Editing a nanobody against a dinitrogenase cofactor biosynthesis protein

The target was a dinitrogenase iron-molybdenum cofactor biosynthesis protein, or possibly one domain of it: MKIGIPTMGDSGLDEQVSHHFGRAPTFTIVNADTDELRIVPNTSEHQGGSGKPPELMAENDVDIMLCSNLGPRAIKMFEDIGIEVYTGADGTVEETLESWRSGELSEATDRDACRQHRHG

The starting binder was this nanobody: EVQLVESGGGVVQPGGSLRLSCVASRITGGMGSMAWYRQTPGNQRDWLATILVRGPTDYADSVKGRFTVSRDNAKNTVYLQMNSLRPEDTALYYCRDERYNYWGQGTLVTVSS

This is the structural model for those sequences.
């Protein structure tokens, strides 16, 4: 499993989660099977940038994103390419991973963005 | 509302196996990512395993290679196959649906020597 986190720089597990998904300077990608980290620059902020952050995460084989918050359009873009999104990430990368595993983060869906869910 | 019901707990000797089930009822749109936890007296809830909607899994180091999480989306069920059980695996086992943030009531596993 590969986990993508918007981050403020290249400090790995000690790096701060970015609260601005689209403007994060980097993404930290954690391979949960090997514990390896990869730091990916967010080139979508540059005029010469080639892709949107969801496409960048898919190119790096990301399975889930752990984000502080995310708008409904971004949630839908990730889900359309098969990347699940969790919200409520805060603090460091390490703290965010612990929060996700401990059950403190919730998976978002594009239906949350539509305001209305049909229940049984 | 969604309800999660764990089952399959019981008493087993060290080295034995159990298969836990977690069935979701009244779920619309299918289960989200699902996770298993366990809790011993003293209120520690330890994460064990996660399975994503699309199939990728993650395991705590303490159970990797011994426990296997799987899902059957048609039955709204997630499973935990527990092999090579040890006395320290004795706990109350919970499932959680991470999309809707629901928890089950738990099923007790006792590994007695």
């Amino acid at each position: 499993m590969k986990i993508g986190i918007p981050t403020m720089g290249d400090s790995g597990l000690d790096e701060q989660v970015s609260h601005h998904f689209g403007r994060a300077p980097t993404f930290t990608i954690v391979n949960a099977d090997t514990d390896e980290l990869r730091i990916v620059p967010n080139t979508s902020e540059h005029q010469g940038g080639s892709g949107k952050p969801p496409e960048l995460m898919a190119e790096n084989d990301v399975d889930i994103m752990l984000c502080s918050n995310l708008g409904p359009r971004a949630i839908k873009m990730f889900e359309d390419i098969g990347i699940e999104v969790y919200t409520g990430a805060d603090g460091t990368v390490e703290e965010t991973l612990e929060s996700w595993r401990s059950g403190e983060l919730s998976e978002a869906t594009d239906r949350d963005a539509c305001r209305q869910h049909r229940h049984g | 509302e969604v309800q999660l019901v764990e089952s399959g707990g019981g008493v087993v000797q060290p080295g034995g196996s159990l298969r836990l089930s977690c069935v979701a009822s009244r779920i619309t749109g299918g289960m989200g990512s699902m996770a298993w936890y366990r809790q011993t007296p003293g209120n520690q809830r330890d994460w064990l395993a996660t399975i994503l909607v699309r199939g990728p899994t993650d395991y705590a180091d303490s159970v990797k290679g011994r426990f296997t999480v799987s899902r059957d989306n048609a039955k709204n069920t997630v499973y935990l196959q527990m092999n090579s059980l040890r006395p320290e695996d004795t706990a109350l086992y919970y499932c959680r649906d991470e999309r809707y943030n629901y928890w089950g009531q738990g099923t007790l596993v006792t590994v007695s020597s």

Numbering runs sequentially along each chain. The site on the target took in strand residues I64, E84 and Y86, helical W100, R101 and S102, and loop residues including M1, D33, D63 and G103 through E107. Every structure and binding outcome here was computed rather than measured.

Trial 1. We begin in the binder's CDR2 with V53→R. The starting design had no reliable pose, so the valine had no contacts to assign. With the edit, the target was predicted to be held more tightly. R53 formed salt bridges with target E79, E84 and E107, and its backbone hydrogen-bonded to E84. A long, positive side chain probably suited this acidic cluster. The edit was kept.

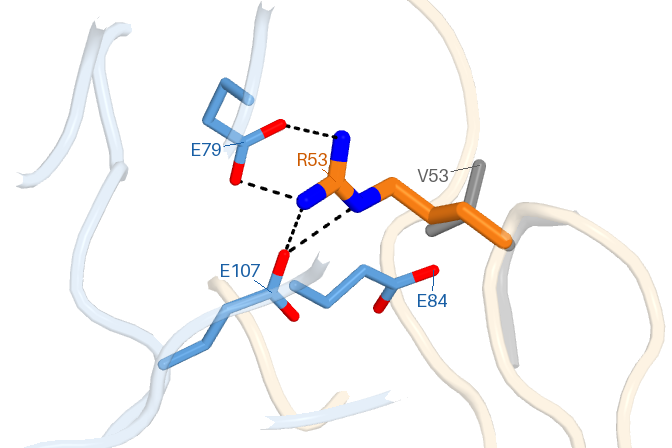
V53→R near target E79, E84 and E107, with the old side chain gray, the new one orange and target residues blue. The close-ups each come from a single predicted structure, whose polar contacts are dashed; the text follows the consensus of the predictions, so the two can differ.

Trial 2. Next came R53→N with R99→K. R53 bridged the target's glutamates, while R99, in CDR3, rested against target E107 and T109. The predicted outcome was a loss of binding. K99 preserved those contacts, but N53 kept only the backbone bond to E84. The missing charge was the likelier cause, though the edits were not separated.

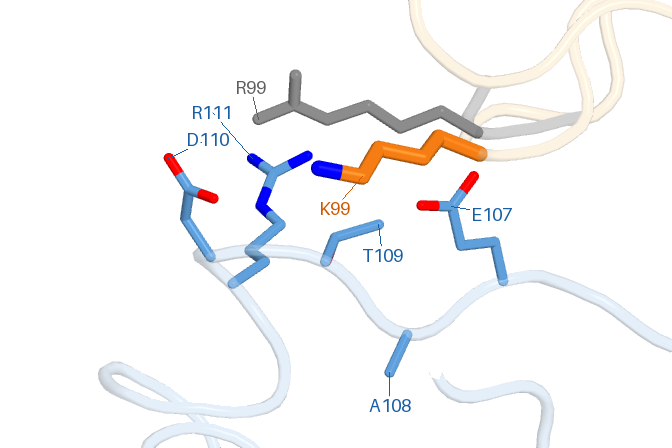
R99→K beside target E107 and T109.

Trial 3. R53→V replaced the same bridging arginine, and P56→S replaced a CDR2 proline lying against target M1 and D63. Predicted binding dropped sharply, and no reliable pose remained. Losing the salt bridges, a nonpolar contact, or both could explain it.

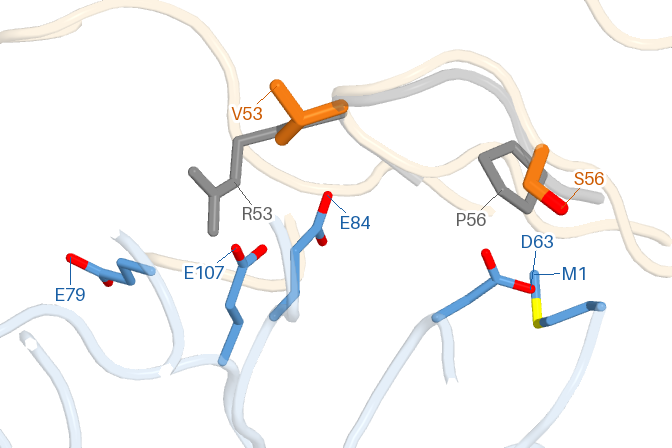
R53→V and P56→S with target M1, D63, E79, E84 and E107.

Trial 4. S33→F came with R54→G. In CDR1, S33 hydrogen-bonded to target E84 and E107; in CDR2, R54 bonded to G82 and E84. The complex was expected to form far less readily, and its geometry became uncertain. A bulky ring may have crowded this polar spot, or glycine may have loosened the loop.

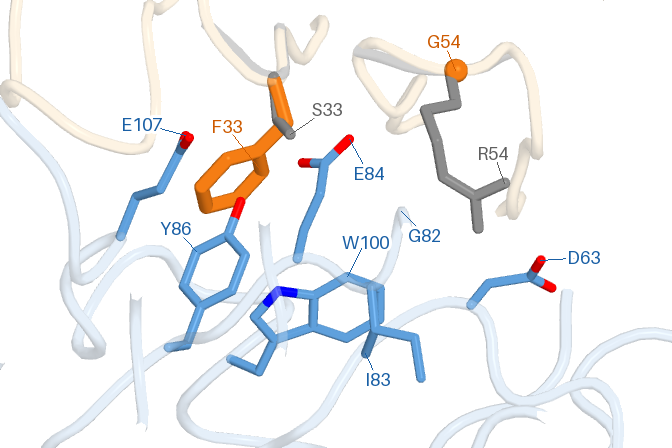
S33→F and R54→G, overlaid on the earlier pose, near target G82, E84 and E107.

Trial 5. Y100→K changed a CDR3 tyrosine with no lasting target contact. Compared with the best design so far, the variant showed a loss of predicted affinity. It could not be placed with confidence, and the contacts offered no explanation.

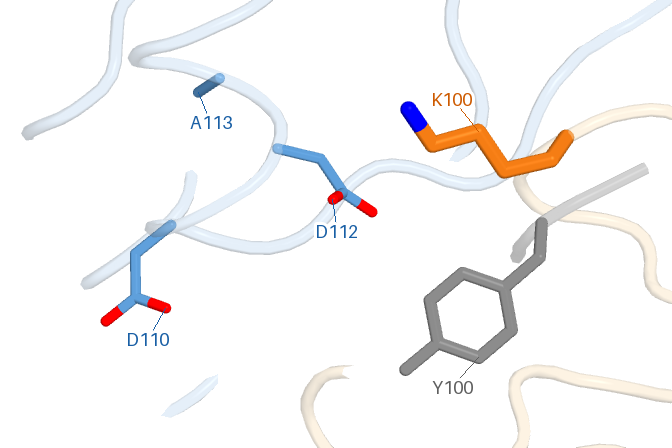
Y100→K near target D110, D112 and A113.

Trial 6. T28→I altered a CDR1 threonine that also lacked a steady partner on the target. The modelled hold became much weaker, with no dependable pose. An effect on loop shape was possible, but only a guess.

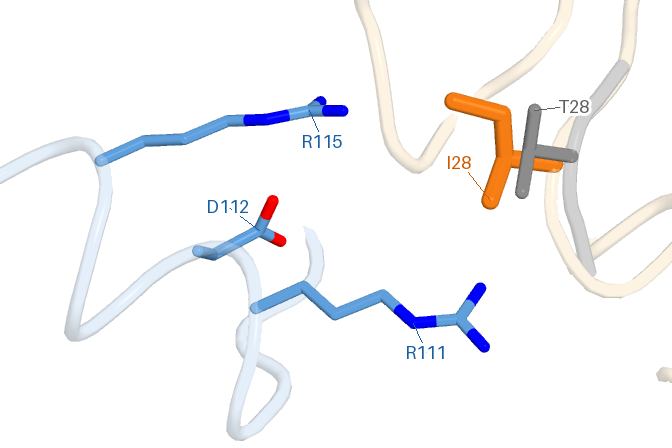
T28→I near target R111, D112 and R115.

Trial 7. L52→G removed a CDR2 leucine nestled against target M1, D63 and I64. The result was a large loss of predicted binding, and the pose was no longer trustworthy. Glycine presumably left the nonpolar surface of M1 and I64 uncovered.

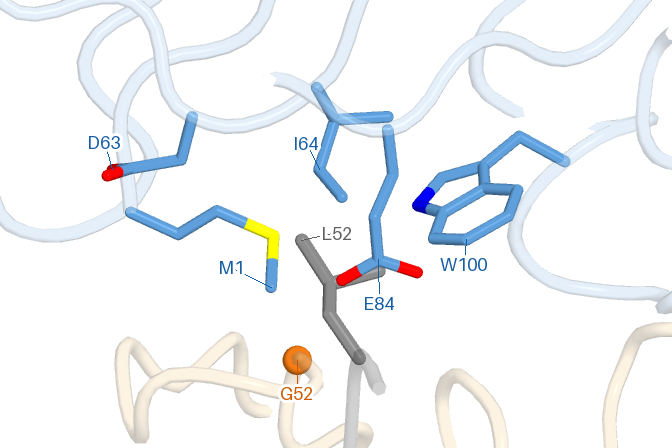
L52→G with target M1, D63 and I64.

Trial 8. G29→I, in CDR1, was paired with Y100→F; neither old residue touched the target consistently. Computed binding fell steeply, and no clear pose emerged. Glycine permits backbone shapes that isoleucine resists, but the contacts could not assign blame.

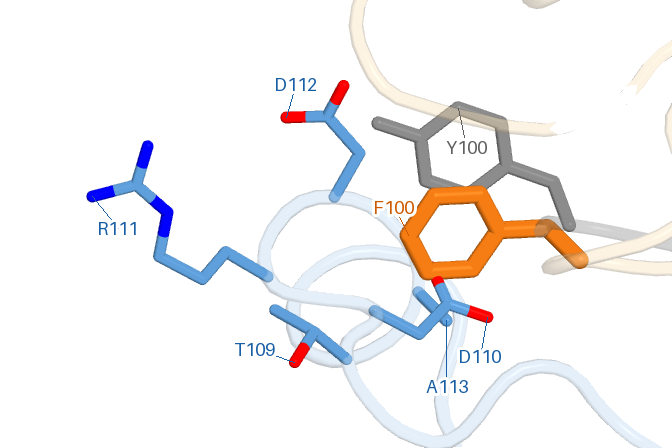
Y100→F, overlaid on the earlier pose, near target D110 and D112.

Trial 9. P56→V came with E98→S. The proline lay against target M1 and D63, and the CDR3 glutamate hydrogen-bonded to target Y86. The complex was predicted to form far more readily. V56 kept the proline's partners, while S98 kept Y86 and added side-chain and backbone hydrogen bonds to target E107. Binder S33 also reached Y86, and binder T50 met target W100. Removing a negative charge near E107 plausibly helped, though neither edit was tested alone. Both were carried forward.

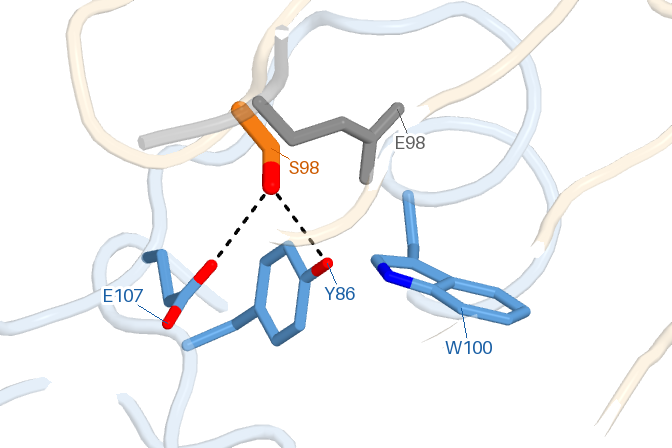
E98→S with target Y86, W100 and E107.

Trial 10. S33→V was combined with N101→G. The serine now hydrogen-bonded to target E84 and Y86 as well as E107, and the CDR3 asparagine grazed target G103 and S106. Predicted affinity fell below that of the best design so far. V33 still touched all three partners but kept only its backbone bond to E107, while G101 made no steady contact. The missing hydroxyl may have mattered.

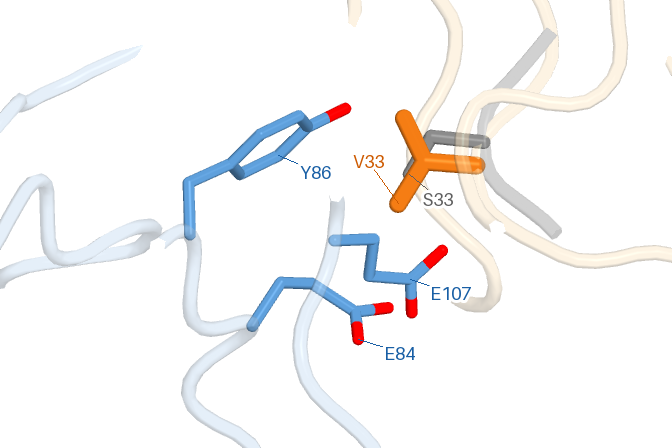
S33→V with target E84, Y86 and E107.

Trial 11. V56→E replaced the valine against target M1 and D63, and Y100→F again changed the tyrosine with no steady contact. The target was expected to be held far more weakly, and no credible pose was found. Glutamate beside D63 could be repelled, but Y100→F had also accompanied a large loss in trial 8.

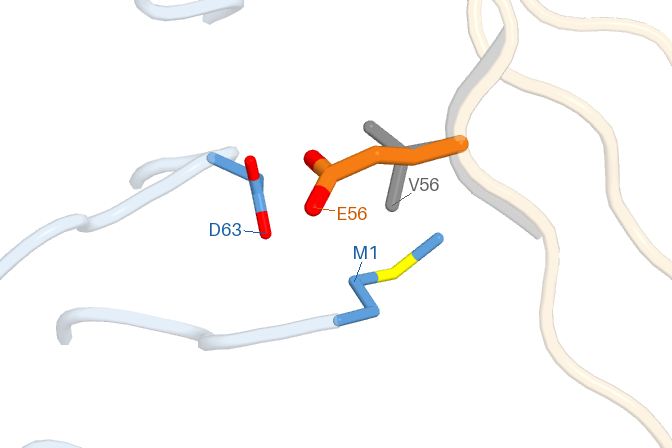
V56→E, overlaid on the earlier pose, beside target M1 and D63.

Trial 12. R53→V, at the glutamate cluster, came with R96→L. In CDR3, R96 hydrogen-bonded to the backbone of target G103 and L105. The computed outcome was a large loss of binding. V53 still touched E84 and L96 still touched G103, but the salt bridges and both R96 hydrogen bonds were gone. Nonpolar contact apparently could not replace them.

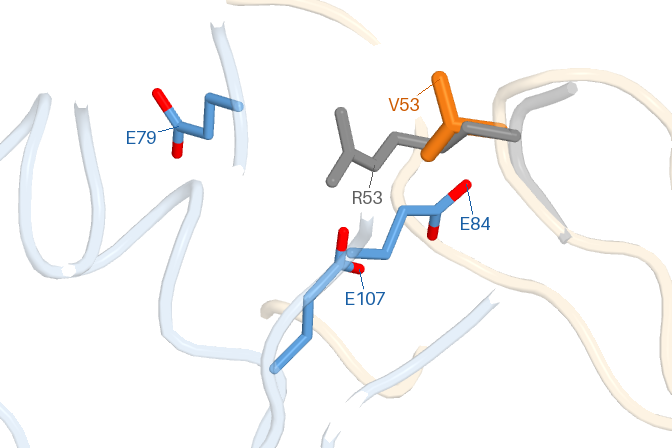
R53→V with target E79, E84 and E107.

Trial 13. L52→M exchanged the leucine, now against target M1, D63, I64 and E84, for another nonpolar residue. Predicted binding dropped sharply. Methionine touched the same residues, yet binder T50 lost target W100 and R53 lost its bridge to target E79. Leucine's branched shape may have helped seat its neighbours.

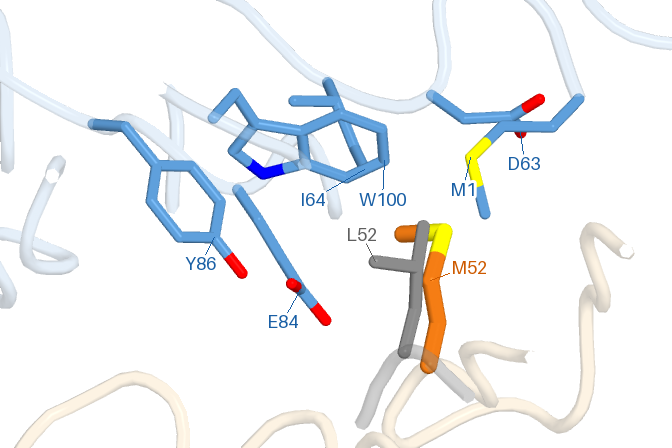
L52→M with target M1, D63, I64 and E84.

Trial 14. L52→N put a polar side chain of similar size into that same spot. The complex was modelled to form much less readily and had no reliable pose. Taken with glycine and methionine, this suggested that both shape and nonpolar character mattered here.

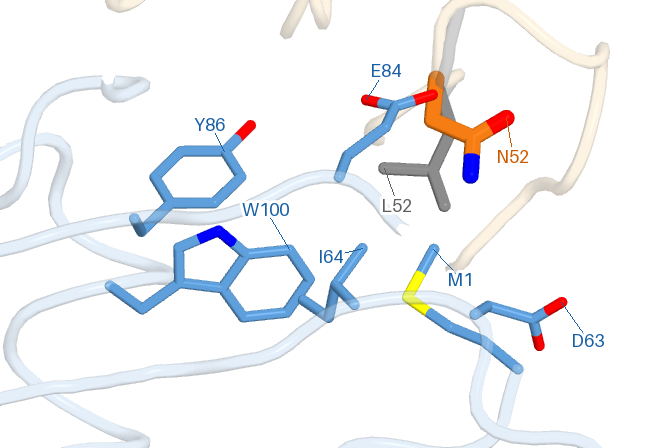
L52→N, overlaid on the earlier pose, with target M1, D63 and I64.

Trial 15. R53→V, again at the glutamates, was joined by D58→S. In CDR2, D58 touched target M1 and formed a salt bridge with R101, but sat near the like-charged D33. Against the best design so far, predicted affinity declined. S58 kept only M1, and V53 made no salt bridges, a loss that may have outweighed any relief of repulsion.

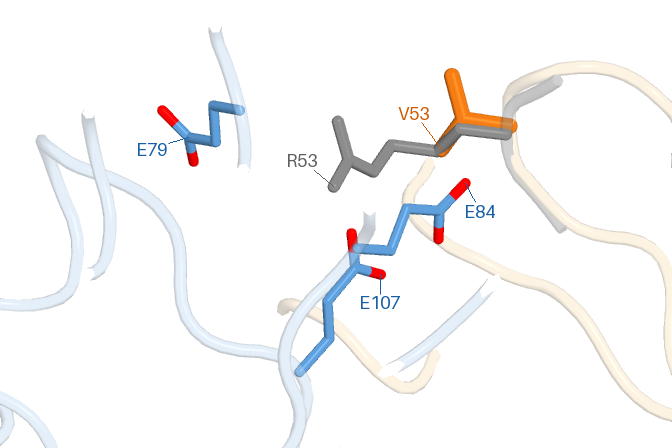
R53→V beside target E79, E84 and E107.

Trial 16. R53→L changed the bridging arginine on its own. The predicted hold on the target weakened. L53 retained just the backbone bond to target E84, which suggested that this position needed arginine's charge and reach more than bulk.

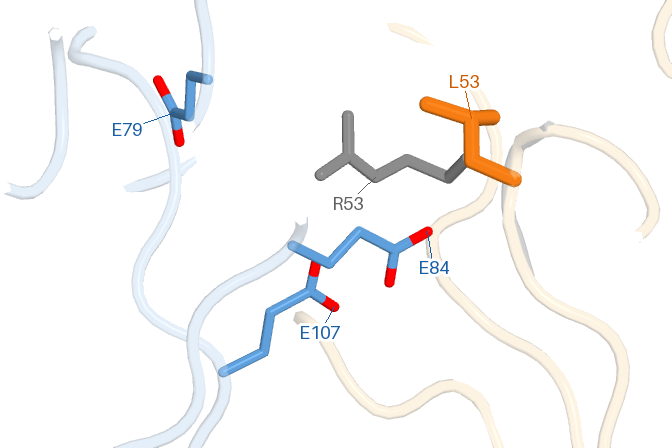
R53→L with target E79, E84 and E107.

Trial 17. T57→L came with D58→G, both in CDR2. The threonine brushed target M1, and the aspartate lay between attraction to target R101 and repulsion from D33. The predicted outcome was a gain in binding. Both new residues only grazed M1 and D33, but the framework gained contacts: binder Y37 with target G103, Q44 with S102, and W47 with M1. Binder S33 and Y37 gave up some hydrogen bonds. Shedding the acid may have let the framework settle closer, though the credit could not be divided. Both edits were kept.

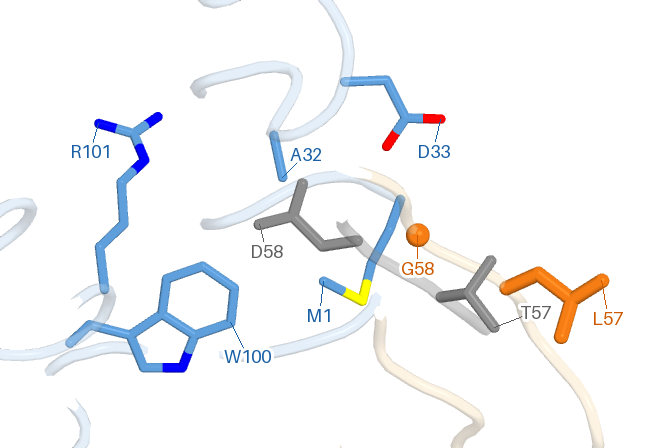
T57→L and D58→G with target M1, D33 and R101.

Trial 18. Y59→F removed the hydroxyl from a CDR2 tyrosine whose backbone hydrogen-bonded to target D33. Predicted binding dropped. F59 only skimmed target A32 and D33, and the framework contacts gained in trial 17 disappeared, although some earlier hydrogen bonds returned. Since the lost bond came from the backbone, the hydroxyl probably acted indirectly.

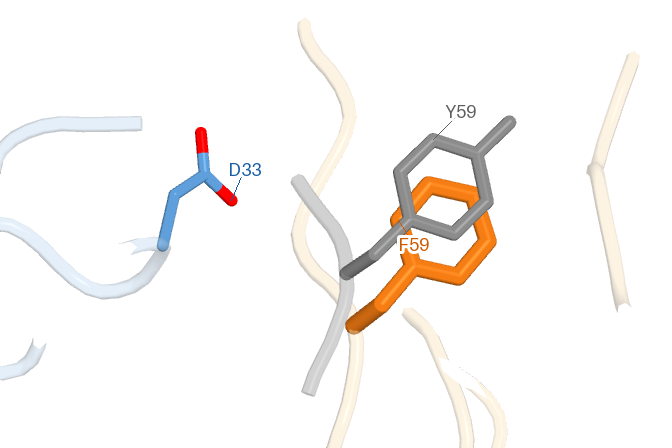
Y59→F beside target D33.

The best design overall came from trial 17 and carried V53→R, P56→V, T57→L, D58→G and E98→S. It had a confidently modelled interface and was predicted to bind far better than the start.

Its sequence was: EVQLVESGGGVVQPGGSLRLSCVASRITGGMGSMAWYRQTPGNQRDWLATILRRGVLGYADSVKGRFTVSRDNAKNTVYLQMNSLRPEDTALYYCRDSRYNYWGQGTLVTVSS

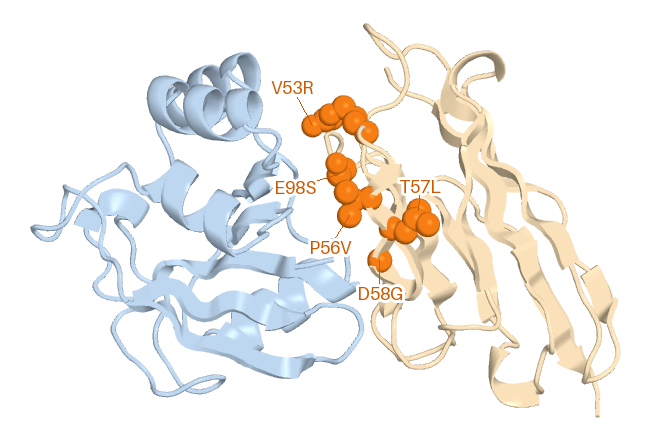
The final complex, with the target pale blue, the binder pale orange and the changed side chains as orange spheres.

So what did this target want? The predictions favored arginine at binder position 53, facing target E84 and E107, with small hydroxyl-bearing residues at binder 33 and 98 nearby. They favored leucine at 52 against target M1 and I64, and tyrosine at 59 by target D33. On the evidence of paired edits, they also favored valine at 56, leucine and glycine at 57 and 58, and arginine at 96 for bonding to the target's backbone. Binder framework residues Y37, Q44, R45 and W47 covered the target from W100 to G103.

The predictions argued against neutral residues at binder 53, any tested replacement of L52 and, more tentatively, acids facing target D33, D63 or E107. They also warned against treating binder T28 and Y100 as free to change simply because they made no steady contact.